# Mutating an antibody Fv against a bacterial cold-shock domain protein

The surface covered by the starting Fv centred on an exposed tryptophan and a neighbouring loop carrying an arginine and a lysine, with a glutamate off to one side. The target was a bacterial cold-shock domain (CSD) containing protein.

Target sequence: MSDVKIDGTVKWFNPRKGYGFIATPDGRDIFVHYSSISGDGYKTLAEGDSVIFDIVEGDKGLRAENVIPKSASTTEEPVTEEQATEEVES

Starting Fv: VH: QVQLQQSGAELMKPGASVKISCKATGYSSKYSLMEWVKQRPGHGLEWIGEIDIKDGDTNYNEKFKGKATFTADTSSNTAYMQLSSLTSEDSAVYYCAREVAVSSGLTFYWGQGTSVTVSS VL: DIKMTQSPSSMYASLGERVTITCKASQDIYKFLSWFQQKPGKSPKTLIYRTSNLQDGVPSRFSGSGSGQDYSLTISSLEYEDMGIYYCLQYLAVPLTFGSGTKLEIK

In silico complex, binder last:
């Protein structure tokens, strides 16, 4: 069972540890690692940012993949880019 | 809610070492970064570094490498900072600050400060 | 290292006046900026985290704003208890760096 593209709001992200959590409308907090953030350049998220992402089952539970900040583009489609397999950092 | 209790004031001689403790209570253990900050009399705030109490991971301000050493005791939720080879330049108030994840992001809670005085 | 340039270094203002203190970062800090208040002999107290979020227990006359390199703290109507020294902190990148502080006094 996998969720298709999900809207969420960044709950918090620590750029020094490289991870955070995204809140979904249904009340879940989904783990996000910086390597799962789409795009070039510095990979970080801002609390309160609206994002679109996939939910994937990982070794330590659900995590976000292919995370796209909505502020990056208002006209772009959800991610169709090829994304390398994510890893869960500890 | 989150309360930080630092160890008491220290009067030290040049060349000695001192170890300051900072115990956090009323805090969830999921997010566990502790910041260390120096404030000399009449000066601003200067970041020394941080330690993740849970896994011992550290980041040091380059200026303080060799001067400050961080350790932690996960079971007591206590962070420690040792200052070595003390000089008069090390006389300051030292704060710990806990970076805490709350519903709206990351915030900071501060300890009461530990005064270290290095006398000649 | 990310340099934080805080302005002004000191100021006098009247009760009820709107006060604005600014911090400029040497590069984009992606809103990872907090504001602190320190009164004489006391530890710093968090006012604002992540640019605009008011810490619990802090009066609503305090607000923060900004993005990119430019950030500000505003006190909408100055009260006597607001005297003290104000600091910004960027916490995007190591080393974490504070602004040099703004001493706020009531004339």
């Amino acid at each position: 069972m996998s969720d298709v593209k999900i809207d969420g709001t960044v709950k918090w992200f620590n750029p020094r540890k490289g991870y955070g959590f995204i809140a979904t409308p249904d009340g879940r907090d989904i783990f996000v690692h910086y390597s799962s953030i789409s795009g070039d350049g510095y990979k970080t998220l801002a609390e309160g940012d609206s994002v679109i992402f996939d939910i994937v089952e990982g070794d330590k539970g659900l995590r976000a993949e292919n995370v796209i900040p909505k502020s990056a583009s208002t006209t772009e489609e959800p991610v169709t880019e090829e994304q390398a397999t994510e890893e869960v950092e500890s | 809610q989150v309360q930080l209790q630092q160890s008491g004031a220290e009067l030290m001689k040049p060349g000695a070492s001192v170890k300051i403790s900072c115990k956090a209570t009323g805090y969830s253990s999921k997010y566990s970064l502790m910041e260390w900050v120096k404030q000399r009399p009449g000066h601003g705030l200067e970041w020394i570094g941080e330690i993740d109490i849970k896994d011992g991971d550290t980041n040091y301000n380059e200026k303080f490498k060799g001067k400050a050493t961080f350790t932690a005791d996960t079971s007591s939720n206590t962070a420690y900072m040792q200052l070595s080879s003390l000089t008069s330049e090390d006389s300051a108030v030292y704060y710990c600050a806990r970076e805490v994840a709350v519903s709206s992001g990351l915030t900071f809670y501060w300890g009461q400060g530990t005064s270290v005085t290095v006398s000649s | 290292d990310i340099k934080m340039t805080q302005s002004p270094s000191s100021m006098y203002a009247s009760l009820g006046e709107r006060v604005t203190i600014t911090c400029k970062a040497s590069q984009d800090i992606y809103k990872f900026l907090s504001w602190f208040q320190q009164k004489p002999g006391k530890s710093p107290k968090t006012l604002i985290y992540r640019t605009s979020n008011l810490q619990d227990g802090v009066p609503s006359r305090f607000s923060g704003s900004g993005s990119g390199q430019d950030y500000s703290l505003t006190i909408s109507s100055l009260e006597y208890e607001d005297m003290g020294i104000y600091y910004c902190l960027q916490y995007l990148a190591v080393p974490l760096t504070f602004g040099s502080g703004t001493k706020l006094e009531i004339k």

All structures and binding effects described here were computed, not measured. H: and L: mark the binder's heavy and light chains, unprefixed residues belong to the target, and numbering is sequential along each chain. Each step modified the incumbent, meaning the best design so far.

## Step 1: tryptophan in place of L:Phe32

Predicted affinity hardly moved with tryptophan here, so the incumbent stayed. The larger CDR-L1 ring still lay against Pro15 and added packing and a hydrogen bond to Thr44. However, L:Tyr30 lost its own contact with Thr44, so gain and loss may have cancelled.

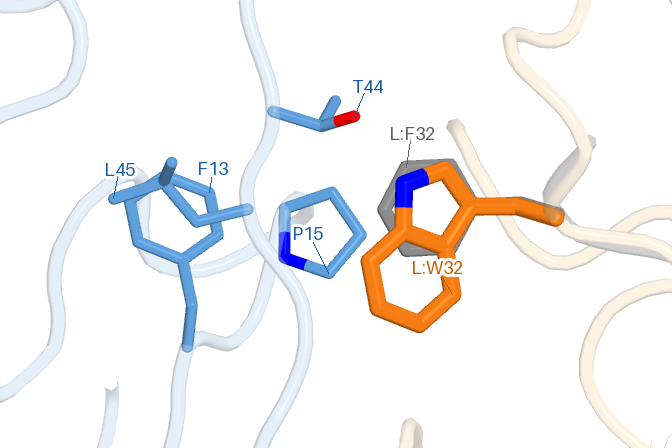
Tryptophan (orange) in place of L:Phe32 (gray), with target residues including Pro15 and Thr44 in blue. Only one of the repeated predictions is pictured each time, with dashes for its possible hydrogen bonds; a bond that most other predictions lack is treated as absent in the text.

## Step 2: serine in place of H:Glu99

This mutation sent computed binding down. The CDR-H3 glutamate had formed a salt bridge with Arg16, which a short, neutral serine cannot replace. That was the likely cost, although the variant could not be placed reliably on the target.

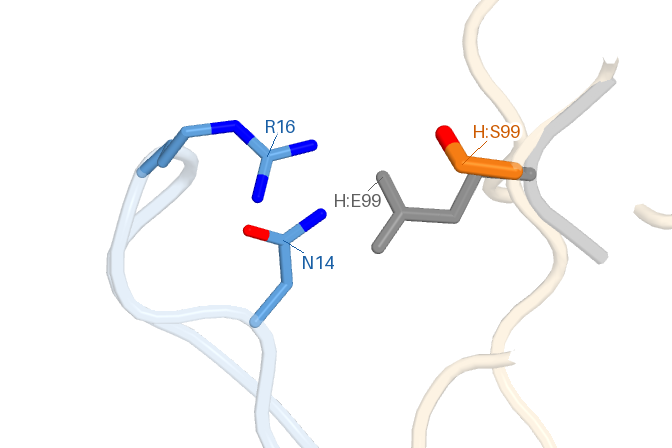
Serine in place of H:Glu99, overlaid on the earlier pose with Asn14 and Arg16.

## Step 3: phenylalanine in place of L:Leu96

With phenylalanine here, predicted affinity fell sharply. The CDR-L3 leucine had rested against Arg16. A rigid ring may have crowded that arginine, but no trustworthy structure emerged to check this.

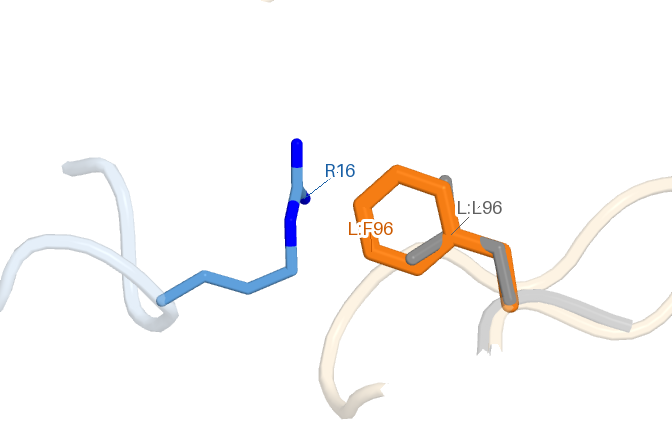
Phenylalanine in place of L:Leu96, overlaid on the earlier pose with Arg16.

## Step 4: glutamate in place of L:Ala93

The calculation was indifferent to this mutation, and alanine stayed. Both side chains only grazed Arg16, while L:Tyr30 lost its Thr44 contact. Putting an acid near an arginine was not enough to create a salt bridge.

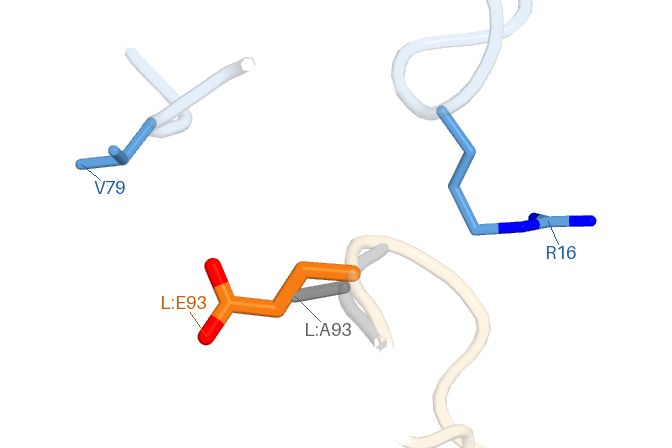
Glutamate in place of L:Ala93, with Arg16 and Val79.

## Step 5: threonine in place of H:Asp55, valine in place of H:Leu106, threonine in place of L:Leu92

Together, these mutations were disfavored by the calculation. H:Asp55 had paired with Lys17, H:Leu106 had contacted Trp12 and Asn14, and L:Leu92 had covered Pro15 and Tyr42. Removing a charge or shortening either leucine could have hurt, but the modelled complex was uncertain and no single cause could be assigned.

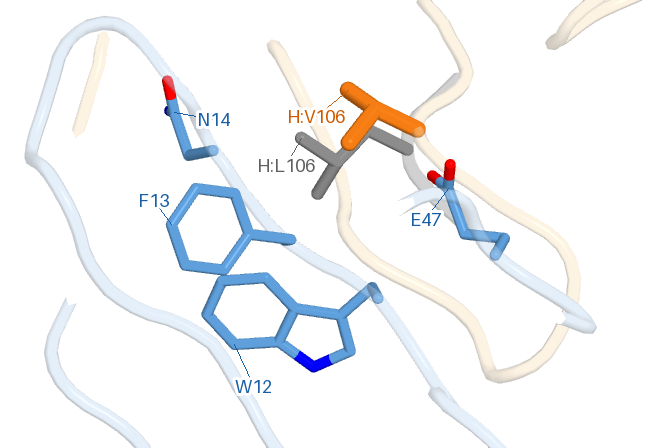
Valine in place of H:Leu106, overlaid on the earlier pose with Trp12 and Asn14.

## Step 6: proline in place of H:Leu106

Predicted affinity rose greatly, and the proline variant became the incumbent. This CDR-H3 position kept its contact with Trp12 but gave up Asn14, and the Fv shifted on the target. H:Tyr31 left Trp12 and Asn14 for Tyr19, while H:Lys30 gained packing against Phe31 and a hydrogen bond to the Lys60 backbone. Proline restricts backbone geometry, so the benefit plausibly came from reseating the binder over more of the target's aromatic surface.

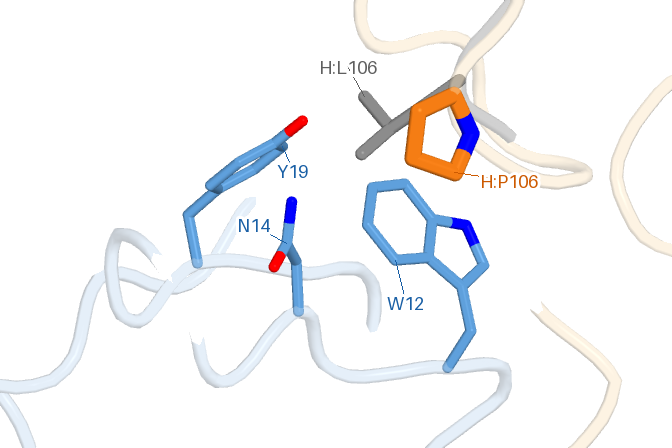
Proline in place of H:Leu106, with Trp12, Asn14 and Tyr19.

## Step 7: glutamine in place of H:Asp52

Computed binding went down with glutamine. The CDR-H2 aspartate had packed against Lys17 and paired with its charge, whereas the neutral amide scarcely reached it. The binder also moved, and H:Lys30 lost its contacts with Phe31 and Lys60, so the salt bridge need not have been the main cost.

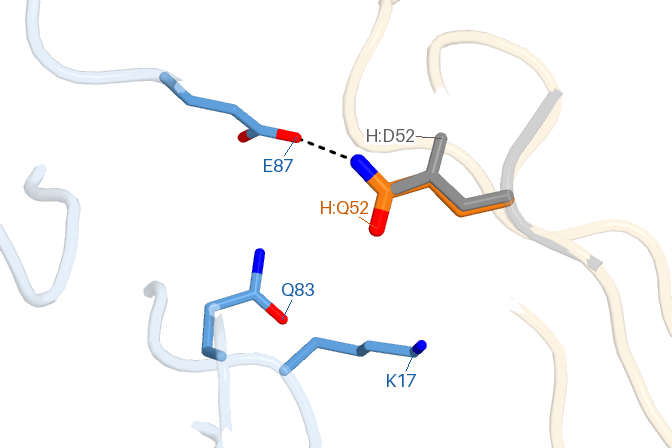
Glutamine in place of H:Asp52, with Lys17, Gln83 and Glu87.

## Step 8: glutamate in place of H:Asp55, arginine in place of H:Ser103, asparagine in place of L:Tyr91

Predicted affinity was far lower for this combination, and its placement was unreliable. In the incumbent, H:Asp55 paired with Lys17 and L:Tyr91 made a backbone hydrogen bond to Arg16. H:Ser103 made backbone hydrogen bonds to Lys11 and Trp12, sat against Phe21 and Asp29, and hydrogen-bonded to Asp29. Arginine may have been too bulky for that snug site, though it was never tested alone.

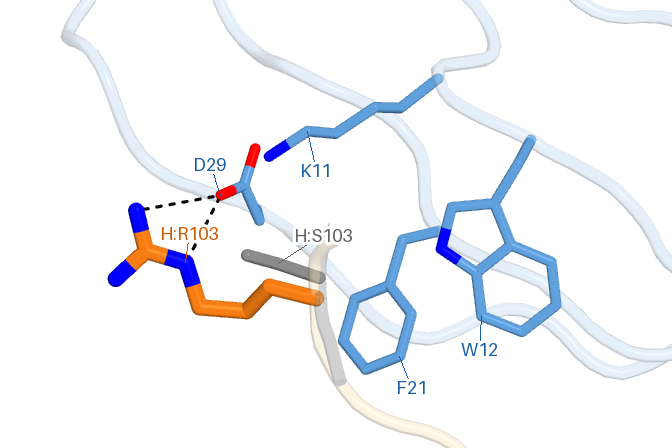
Arginine in place of H:Ser103, with Lys11, Trp12, Phe21 and Asp29.

## Step 9: alanine in place of H:Leu33, glutamate in place of H:Lys54, asparagine in place of L:Tyr91

The calculation favored this trio, and all three mutations were carried forward. H:Lys54 had sat close to Lys60, so glutamate presumably relieved a repulsion, although it made no persistent contact in this model. L:Asn91 kept the backbone hydrogen bond to Arg16 and added one to Asn14.

There were losses too. H:Ala33 gave up most of the leucine's contact with Lys17, and salt bridges from H:Asp52 to Lys17 and from L:Lys31 to Glu47 disappeared. The credit could not be divided, but the result suggested that asparagine alone had not caused the drop in step 8.

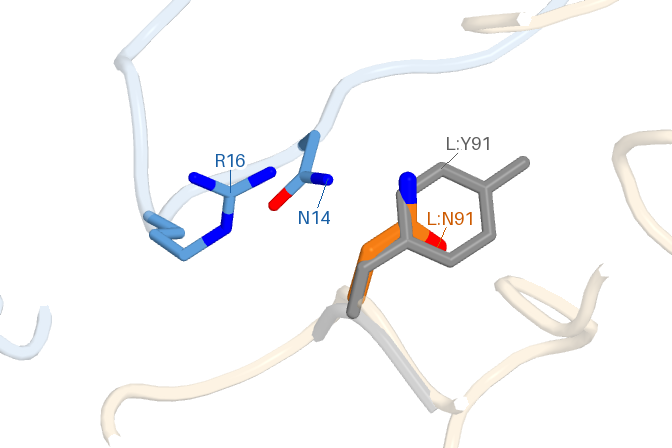
Asparagine in place of L:Tyr91, with Asn14 and Arg16.

## Step 10: tyrosine in place of H:Glu99, valine in place of L:Gln27, methionine in place of L:Ala93

Computed binding went down steeply for this set. H:Tyr99 lay against Lys17 and Tyr19 but lacked the glutamate's salt bridge to Arg16 and hydrogen bond to Tyr19. The Fv shifted, and L:Leu96 came off Arg16. Neither mutated light-chain position had much contact before or after, so losing the acid was the likeliest cause, consistent with step 2.

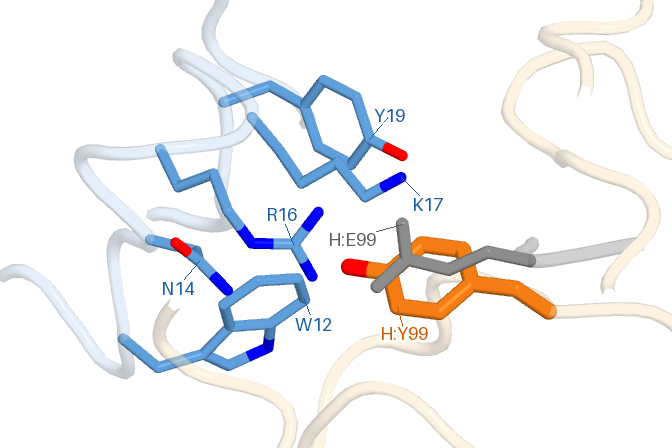
Tyrosine in place of H:Glu99, with Arg16, Lys17 and Tyr19.

## Step 11: glycine in place of H:Val102

Predicted affinity fell with glycine. The backbone hydrogen bond to Trp12 survived, and L:Lys31 regained Glu47 while H:Glu99 lost its bond to Tyr19. These contacts did not clearly explain the decline; glycine may have made CDR-H3 too flexible.

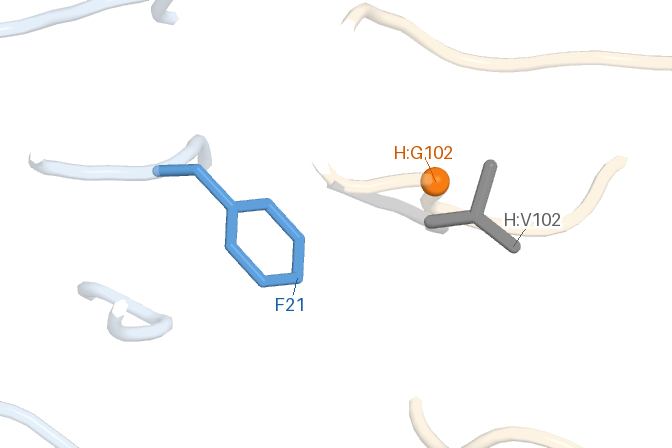
Glycine in place of H:Val102, with Phe21.

## Step 12: leucine in place of H:Pro106

Computed binding went up on restoring leucine, making this the incumbent. Leucine contacted Asn14 as well as Trp12. H:Tyr31 gained packing against Lys60, and salt bridges formed from H:Glu99 to Lys17 and from L:Lys31 to Glu47, though H:Glu99 lost its hydrogen bond to Tyr19.

The preference seen in step 6 had reversed. Only the step 9 mutations distinguished the two comparisons, so the better residue here evidently depended on the surrounding sequence.

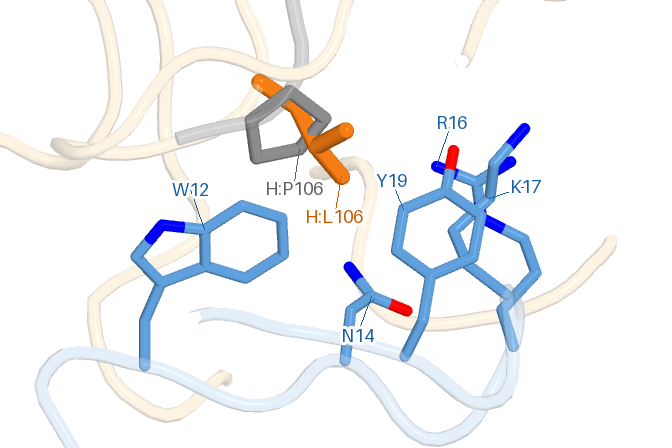
Leucine in place of H:Pro106, with Trp12, Asn14, Lys17 and Tyr19.

## Step 13: glycine in place of H:Lys30, phenylalanine in place of H:Tyr31, valine in place of H:Glu35

These mutations left predicted affinity about level and were not kept. H:Phe31 matched the tyrosine's packing against the target's Tyr19, Phe31 and Lys60, suggesting that the hydroxyl was dispensable. H:Gly30 lost the lysine's hydrogen bonds to the Asp59 and Lys60 backbone, and H:Val35 lost a marginal contact with Arg16. Those interactions were either worth little or offset within the set.

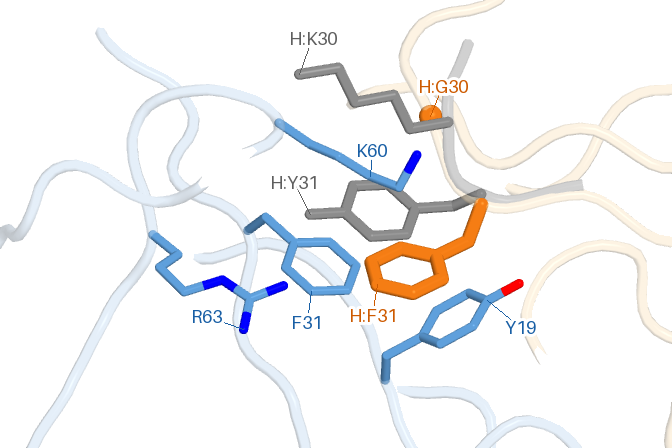
Phenylalanine in place of H:Tyr31 and glycine in place of H:Lys30, with the target's Tyr19, Phe31 and Lys60.

## Step 14: threonine in place of H:Ser103

Threonine was neither favored nor disfavored by the calculation, so serine remained. It kept the packing against Phe21 and Asp29 and the backbone bond to Trp12, but not the hydrogen bonds to Lys11 and Asp29. The site apparently had room for an extra methyl group.

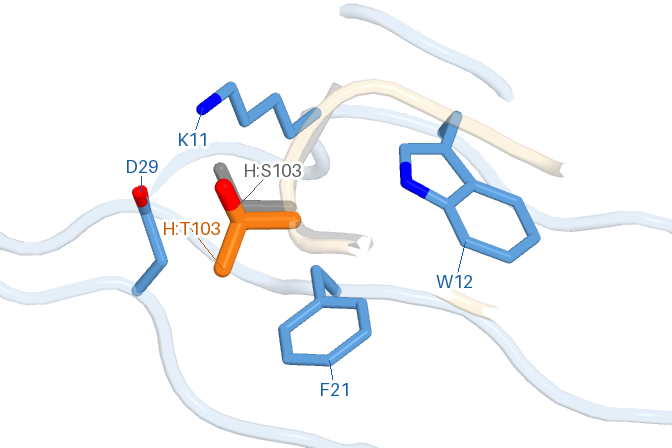
Threonine in place of H:Ser103, with Lys11, Trp12, Phe21 and Asp29.

## Step 15: valine in place of L:Leu92

Computed binding held steady with valine, and the incumbent stood. Both side chains rested on Pro15, so a smaller aliphatic group seemed sufficient.

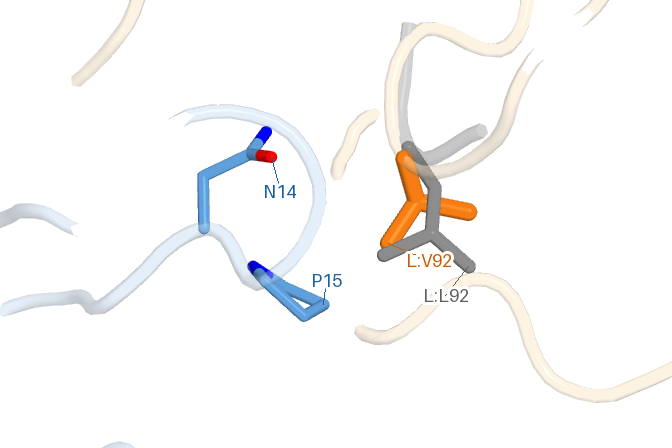
Valine in place of L:Leu92, with Asn14 and Pro15.

## The resulting design

The best design overall came from step 12: VH: QVQLQQSGAELMKPGASVKISCKATGYSSKYSAMEWVKQRPGHGLEWIGEIDIEDGDTNYNEKFKGKATFTADTSSNTAYMQLSSLTSEDSAVYYCAREVAVSSGLTFYWGQGTSVTVSS VL: DIKMTQSPSSMYASLGERVTITCKASQDIYKFLSWFQQKPGKSPKTLIYRTSNLQDGVPSRFSGSGSGQDYSLTISSLEYEDMGIYYCLQNLAVPLTFGSGTKLEIK

Its predicted affinity was far higher than that of the starting Fv, and its interface was modelled with confidence. It carried alanine in place of H:Leu33, glutamate in place of H:Lys54 and asparagine in place of L:Tyr91. In this final model, H:Glu54 formed a salt bridge with Lys60.

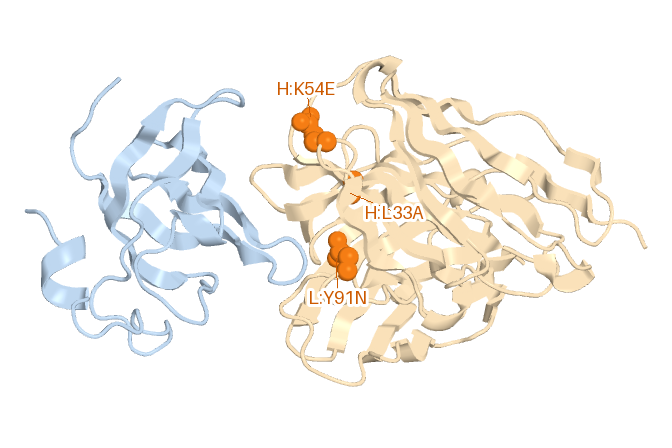
The final complex, with the target pale blue, the binder pale orange and side chains differing from the start as orange spheres.

## What this target wanted from a binder

The predictions favored acids facing the target's basic loops: H:Glu50 and H:Glu99 at Arg16, H:Glu99 also at Lys17, and H:Glu54 at Lys60. Of these, H:Glu99 had the most direct support. Aliphatic residues completed that region, with L:Val94 and L:Leu96 along Arg16 and leucine or valine at L:92 against Pro15.

Across the aromatic surface, the favored models used an aromatic ring at H:31 for Tyr19 and Phe31, and surrounded Trp12 with H:Ala101, H:Leu106 and L:Phe32. A small serine or threonine suited H:103. H:Val102, H:Ser103 and L:Asn91 supplied backbone hydrogen bonds, while the basic L:Lys31 and L:Arg50 met Glu47.

The calculations argued against removing the acid at H:99, or putting phenylalanine at L:96, glycine at H:102, glutamine at H:52 or, less certainly, a bulky residue at H:103. Their choice between proline and leucine at H:106 depended on the other mutations, which made that position worth retesting after changes elsewhere.